# Tuning a minibinder against a bacterial sulfur carrier

The starting design is a 66-residue minibinder that lays its first helix across its target, the bacterial molybdopterin synthase sulfur carrier subunit.

Target sequence: MQIKALFFATYRDIAGADELEVQLPTGASVDDLVASLRSRGEGWQALPEKPAVAVNLTYSKLATALSEGDEVAFIPPVSGG

Starting design: GPLDGLPEYDLRYLRVSLVVIEQGPDVDPDAIIAGLVEAFAPYLRGRTPEERVRAVRDRLDAIARQ

Co-folded model of the target and the binder:
């Protein structure tokens, strides 16, 4: 199953790209995507374990199951808390 | 406006920011807009701070009405 990960602002700096295609097992969740990215070493540990994400322009939980071709946007941390 | 005709990546950034404003828990829209003003500064050259904020707000409003 192929997922398109999108990165903005500081997350783009971590990824070194605007987007990456990530191969995951069928039935994988957003959590599995995050773990896959964080396992890539060098700099990827700066990606939070529980980032805010949108799947196909819908704000989504980490437990959300992904489907082939889903677009997962990693939303930068909001300030003003 | 100055944010019309953006490249697809930049337009997607605006669309995702709108998702966070509309659907995100405990979100401060002004903080997100300030971040967009910083990120889109090259498109906003020559505008006052108030004009820059308005340009971002107007573009997000236009996207939301679609």
């Amino acid at each position: 199953m192929q997922i398109k990960a999108l990165f903005f602002a500081t997350y783009r700096d971590i990824a070194g790209a605007d987007e990456l295609e990530v191969q995951l097992p069928t039935g994988a969740s957003v959590d599995d995507l995050v773990a896959s990215l964080r396992s890539r070493g060098e700099g990827w540990q700066a990606l939070p374990e529980k980032p805010a994400v949108a799947v196909n322009l819908t704000y989504s939980k980490l437990a959300t199951a992904l489907s082939e071709g889903d677009e997962v946007a990693f939303i930068p941390p909001v300030s003003g808390g | 406006g100055p944010l019309d005709g953006l490249p697809e990546y930049d337009l997607r950034y605006l669309r995702v920011s709108l998702v966070v404003i509309e659907q995100g828990p405990d979100v401060d829209p002004d903080a997100i807009i300030a971040g967009l003003v910083e990120a889109f500064a090259p498109y906003l050259r020559g505008r006052t701070p108030e004009e820059r904020v308005r340009a971002v707000r107007d573009r997000l409003d236009a996207i939301a009405r679609q």

The early part of that helix gathers around the target's Phe8, the middle covers target Ala73 and Ile75, and the far end and following loop meet target Tyr59. From the binder's second helix, Ile32 reaches target Val78.

Nothing here is measured: all structures and effects on binding are computed predictions. Each candidate is built from, and compared with, the best design so far, called the incumbent.

## 1. R12M/R15P

Q: In the binder's first helix, Arg12 lies against target Leu6 and Phe8 and forms a salt bridge with Glu71, while Arg15 grazes target Leu57. Can R12M/R15P out-bind the incumbent?

A: No, it is predicted to fall far short, with no reliable placement on the target. Methionine cannot form a salt bridge and proline tends to break helices, so either change could be responsible.

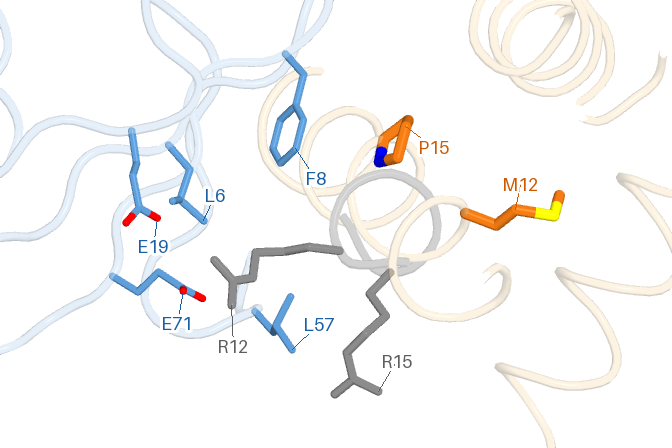
R12M/R15P is laid onto the earlier pose, with old side chains gray, new ones orange, and target Leu6, Phe8, Leu57 and Glu71 blue. Only one of the repeated predictions is pictured each time, with dashes for its possible hydrogen bonds; a bond that most other predictions lack is treated as absent in the text.

## 2. R15K/V19H

Q: Binder Arg15 only brushes target Leu57, but Val19, a turn along, rests on target Leu57, Thr58 and Tyr59. How does predicted affinity respond to R15K/V19H?

A: It falls. Lys15 finds no stable partner, His19 keeps only Leu57, and binder Gln23 and Pro25 stop packing against Tyr59. Poorer packing here may outweigh contacts gained elsewhere, though neither change is tested alone.

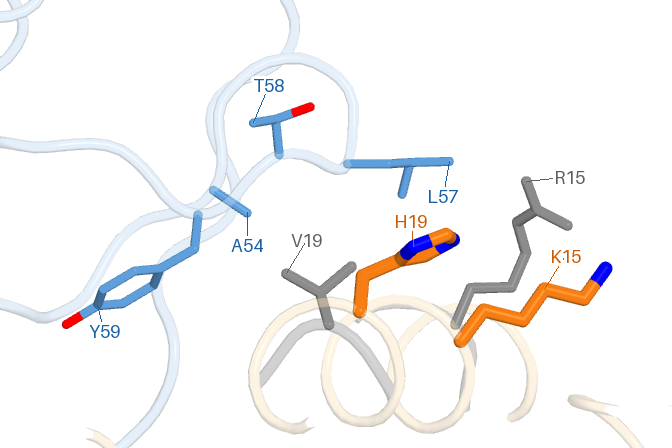
R15K/V19H is shown with target Leu57, Thr58 and Tyr59.

## 3. Y9Q

Q: Early in the first helix, binder Tyr9 hydrogen-bonds to the target's Phe7 backbone and touches target Phe8, Arg12 and Asp18. Would Y9Q hurt binding?

A: No, the prediction shows no real effect. Gln9 keeps the hydrogen bond and the Phe8 and Asp18 contacts, although the binder's own Arg12 loses its salt bridge. The aromatic ring seems dispensable. The incumbent stays.

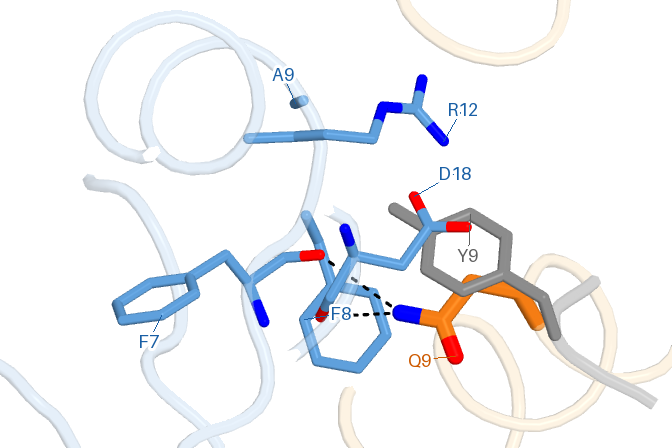
Y9Q is shown with target Phe7, Phe8, Arg12 and Asp18.

## 4. V16P/V20I

Q: Mid-helix, binder Val16 covers target Phe8, Ala73 and Ile75, and binder Val20 also meets Ile75. Can V16P/V20I beat the incumbent?

A: No, predicted binding is far weaker, and no dependable pose emerges. Proline lacks the backbone hydrogen a helix relies on, making it the likelier culprit, but the larger isoleucine may contribute.

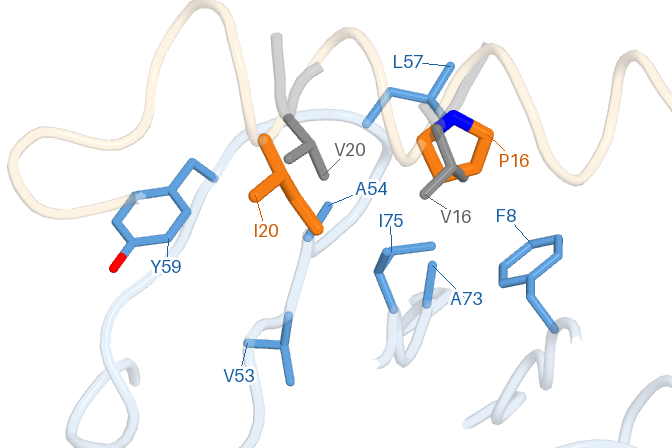
V16P/V20I appears beside target Phe8, Ala73 and Ile75.

## 5. V19E

Q: Binder Val19 nestles against the target loop from Leu57 to Tyr59. What does V19E do to predicted affinity?

A: It drops. The glutamate keeps Thr58 and Tyr59 but loses Leu57, and binder Gln23 loses its hydrogen bond to the Tyr59 backbone. A long, charged side chain probably fits less well than compact valine.

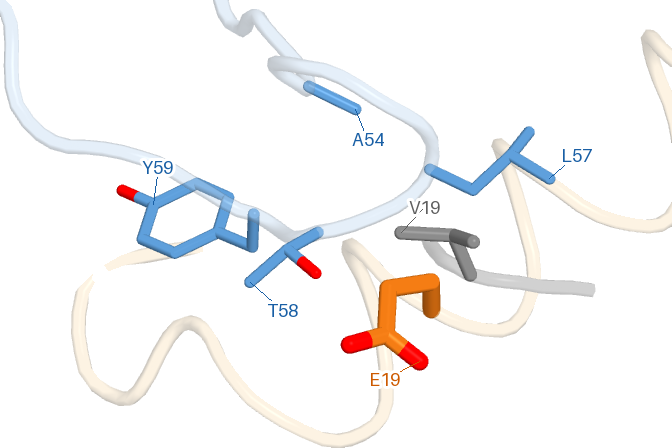
V19E is drawn with target Leu57, Thr58 and Tyr59.

## 6. V19M

Q: Would V19M, which keeps the binder's side chain hydrophobic where valine meets that same target loop, hurt binding?

A: Yes, it is predicted to hurt. Met19 touches target Ala54 and Tyr59 but leaves Leu57 and Thr58. Together with the glutamate result, this suggests that shape matters here and greasiness alone is not enough.

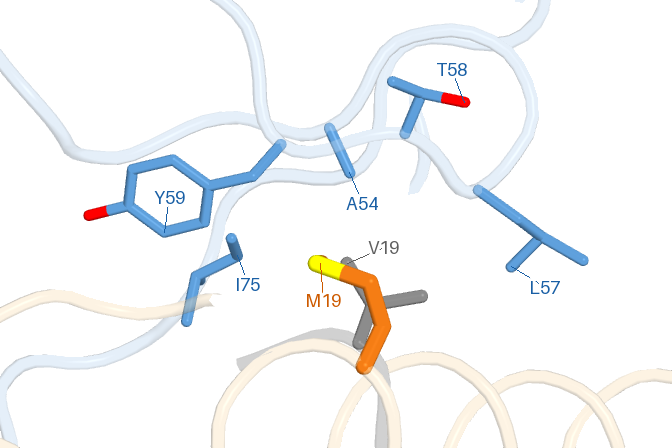
V19M is shown among target Ala54, Leu57, Thr58 and Tyr59.

## 7. Y13M

Q: Tyr13, in the binder's first helix, leans on target Phe8. Can Y13M out-bind the incumbent?

A: No, it falls short in the prediction. Met13 still reaches Phe8, but binder Arg12 no longer does. A flat, rigid ring may support this cluster better than a flexible chain.

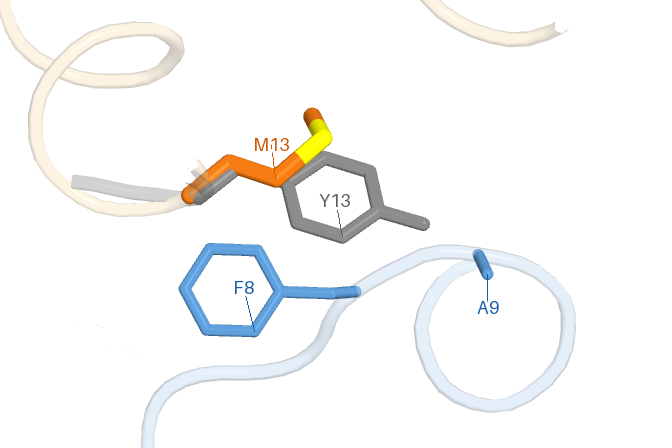
Y13M appears with target Phe8 and Ala9.

## 8. Y9F/Y13L

Q: Binder Tyr9 and Tyr13 both contact target Phe8, and Tyr9 also bonds to the target's Phe7 backbone. Where does Y9F/Y13L take predicted affinity?

A: Down, and the pose becomes uncertain. Phenylalanine has no hydroxyl for hydrogen bonding and leucine has no aromatic ring, so either loss could matter.

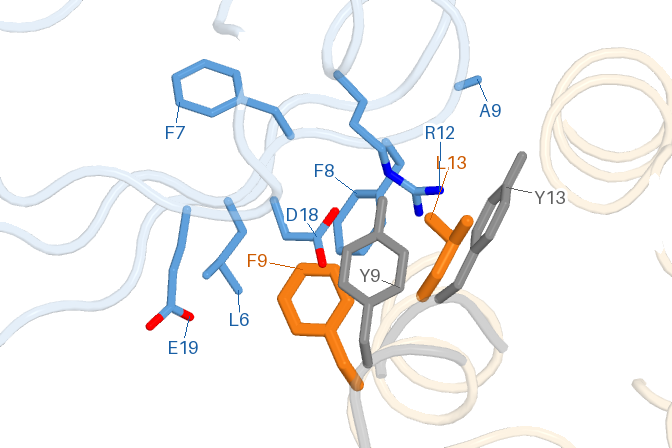
Y9F/Y13L is drawn with target Phe7, Phe8, Ala9 and Asp18.

## 9. R15W/V19E

Q: Binder Arg15 skims target Leu57, while Val19 sits against target Leu57, Thr58 and Tyr59. Would R15W/V19E loosen the binder's grip?

A: Yes, it is expected to. Trp15 makes no lasting contact, and the glutamate again misses Leu57. The result resembles V19E alone, so tryptophan offers no evident rescue.

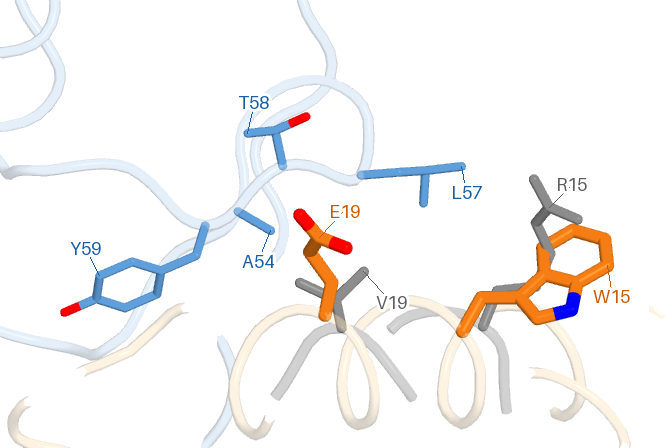
R15W/V19E is shown with target Leu57, Thr58 and Tyr59.

## 10. P25Y

Q: Pro25, in the loop after the binder's first helix, rests on target Tyr59. Can P25Y overtake the incumbent?

A: No, it is a predicted tie. Tyr25 hardly reaches Tyr59, but binder Asp26 gains a hydrogen bond to it, perhaps compensating. The change is not kept.

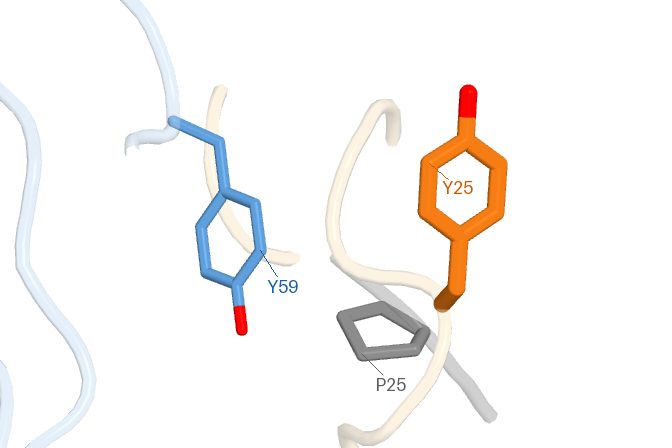
P25Y appears beside target Tyr59.

## 11. V16N

Q: Binder Val16 faces target Phe8, Ala73 and Ile75 at the centre of the interface. How does predicted affinity move with V16N?

A: It rises sharply, and this candidate becomes the incumbent. Asn16 keeps Ala73 and Ile75 and releases Phe8, while binder Tyr13 and Ile32 gain contact with Ile75. The binder may settle better around that residue, but no new hydrogen bond appears, and the contacts do not explain so large a gain.

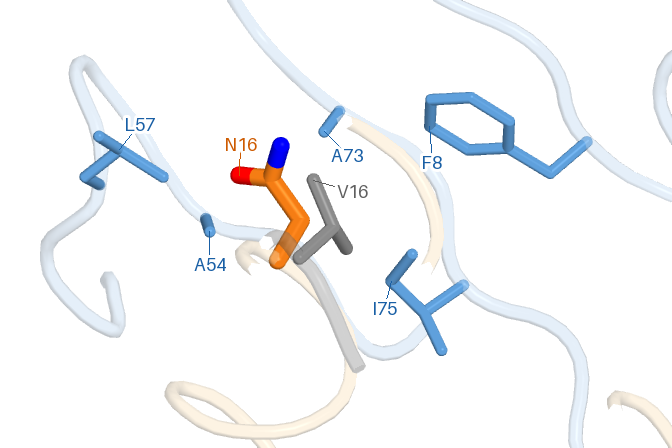
V16N is drawn with target Phe8, Ala73 and Ile75.

## 12. L18A/V27W

Q: Neither Leu18 in the binder's first helix nor Val27 in its loop touches the target consistently. Would L18A/V27W hurt binding?

A: No, it is actually predicted to help, and both changes join V16N in the incumbent. Trp27 spreads over target Pro51, Ala52, Tyr59 and Pro77 and hydrogen-bonds to Tyr59. Its broad ring suits proline and aromatic surfaces and plausibly drives the gain, although Ala18, still without a steady contact, could help indirectly.

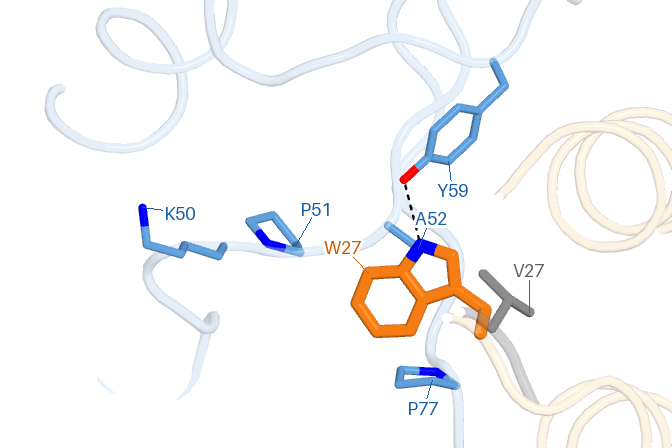
V27W is shown among target Pro51, Ala52, Tyr59 and Pro77.

## 13. Y13K

Q: Binder Tyr13 now contacts target Phe8, Ala9 and Ile75. Can Y13K out-bind the incumbent?

A: No, it is predicted to fall far short, with no trustworthy pose. The likely cost is trading a ring for a flexible, charged chain on a nonpolar patch.

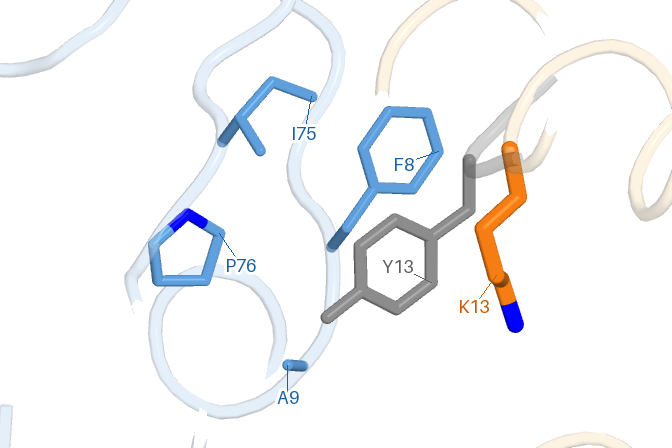
Y13K appears with target Phe8, Ala9 and Ile75.

## 14. Q23Y

Q: At the first helix's far end, binder Gln23 lies against target Tyr59 and hydrogen-bonds to its backbone. What happens to predicted affinity with Q23Y?

A: It falls steeply. Tyr23 still touches Tyr59 but loses the backbone bond, and binder Trp27 loses both its hydrogen bond and its contact with target Pro77. The bulky ring probably crowds this corner.

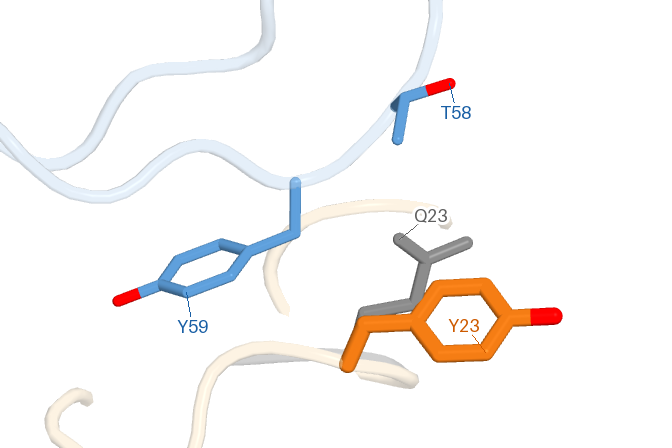
Q23Y is drawn with target Thr58 and Tyr59.

## 15. Y13R/W27F

Q: Binder Tyr13 covers target Phe8, Ala9 and Ile75, and Trp27 spans target Pro51, Ala52, Tyr59 and Pro77. Would Y13R/W27F hurt binding?

A: Yes, the predicted damage is large. Arg13 retains only Phe8, while Phe27 gives up the prolines and the hydrogen bond to Tyr59. Both sites lose coverage, so neither change can take the blame alone.

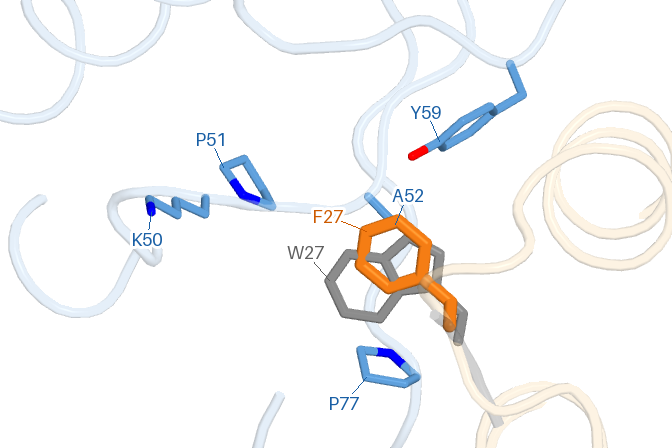
W27F is shown with target Pro51, Ala52, Tyr59 and Pro77.

## 16. A34Y

Q: Ala34, in the binder's second helix, just brushes target Ser79. Can A34Y beat the incumbent?

A: No, modelled binding is about level, so alanine stays. Tyr34 reaches target Gly80, but this glycine-rich tail probably offers a ring little to hold.

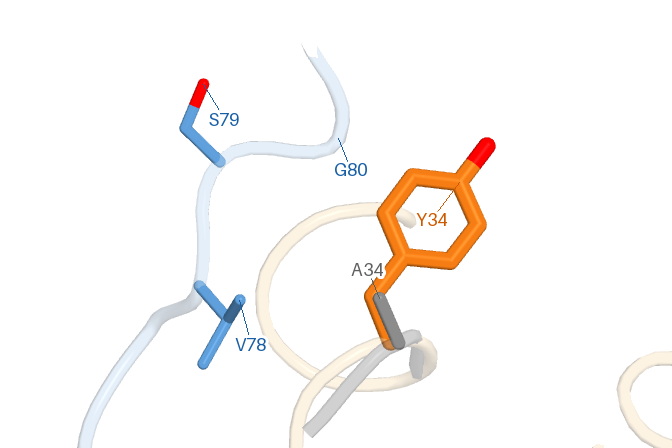
A34Y appears beside target Val78, Ser79 and Gly80.

## 17. Y9H

Q: Binder Tyr9 still bonds to the target's Phe7 backbone and touches target Phe8, Arg12 and Asp18. How does Y9H alter predicted affinity?

A: It rises, making this the new incumbent. His9 keeps the hydrogen bond, Phe8 and Asp18, and lets go of target Arg12. A small polar ring may fit better, but glutamine makes the same contacts and only ties on an earlier incumbent, so contacts alone do not explain the gain.

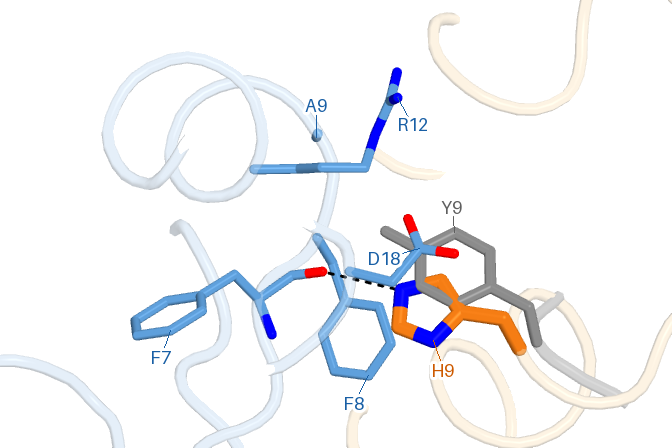
Y9H is drawn with target Phe7, Phe8, Arg12 and Asp18.

## 18. N16P

Q: Binder Asn16 sits mid-helix over target Ala73 and Ile75. Would N16P hurt binding?

A: Yes, it is predicted to hurt badly, leaving no convincing pose. Proline acts alone this time, supporting the idea that it distorts the helix carrying most of the interface.

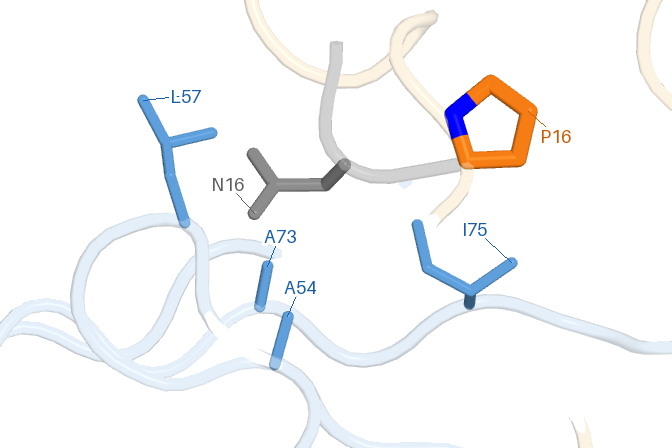
N16P is laid onto the earlier pose, with target Ala54, Leu57, Ala73 and Ile75.

## What this target wants

The best design is candidate 17, carrying Y9H/V16N/L18A/V27W. It has a confidently modelled interface and is predicted to bind far better than the start.

Final design: GPLDGLPEHDLRYLRNSAVVIEQGPDWDPDAIIAGLVEAFAPYLRGRTPEERVRAVRDRLDAIARQ

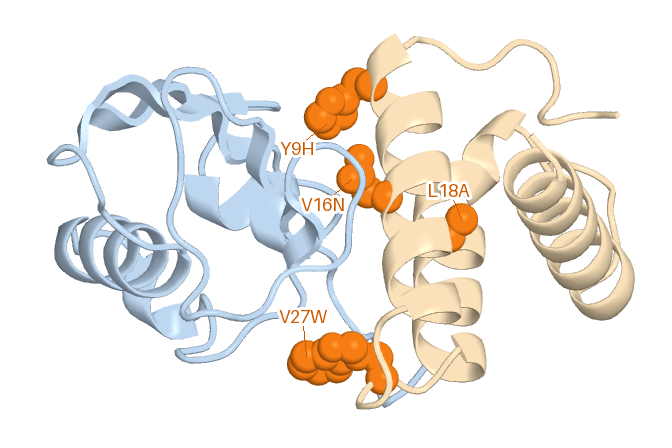
The final complex shows the target in pale blue and the binder in pale orange, with Y9H/V16N/L18A/V27W as orange spheres.

The predictions favor an unbroken helix running from target Phe8 to target Tyr59. At the Phe8 end, binder position 9 suits a side chain that can hydrogen-bond to the target's Phe7 backbone, with histidine the best tried. Position 13 favors tyrosine over the target's nonpolar patch. Binder Arg12 also touches Phe8 and ends up salt-bridged to target Glu19, though it is never changed alone.

In the middle, the predictions favor asparagine at binder position 16 and compact valine at 19, with Val20 resting on target Tyr59 and Ile75. At the far end, they favor binder Gln23 for its bond to the Tyr59 backbone, and Trp27, tested alongside Ala18, for its reach across target Pro51 and Pro77.

They argue against proline within the binding helix, flexible or charged replacements at 13, longer side chains at 19 and a bulky ring at 23. Adding tyrosine at binder position 25 or 34 brings no predicted benefit.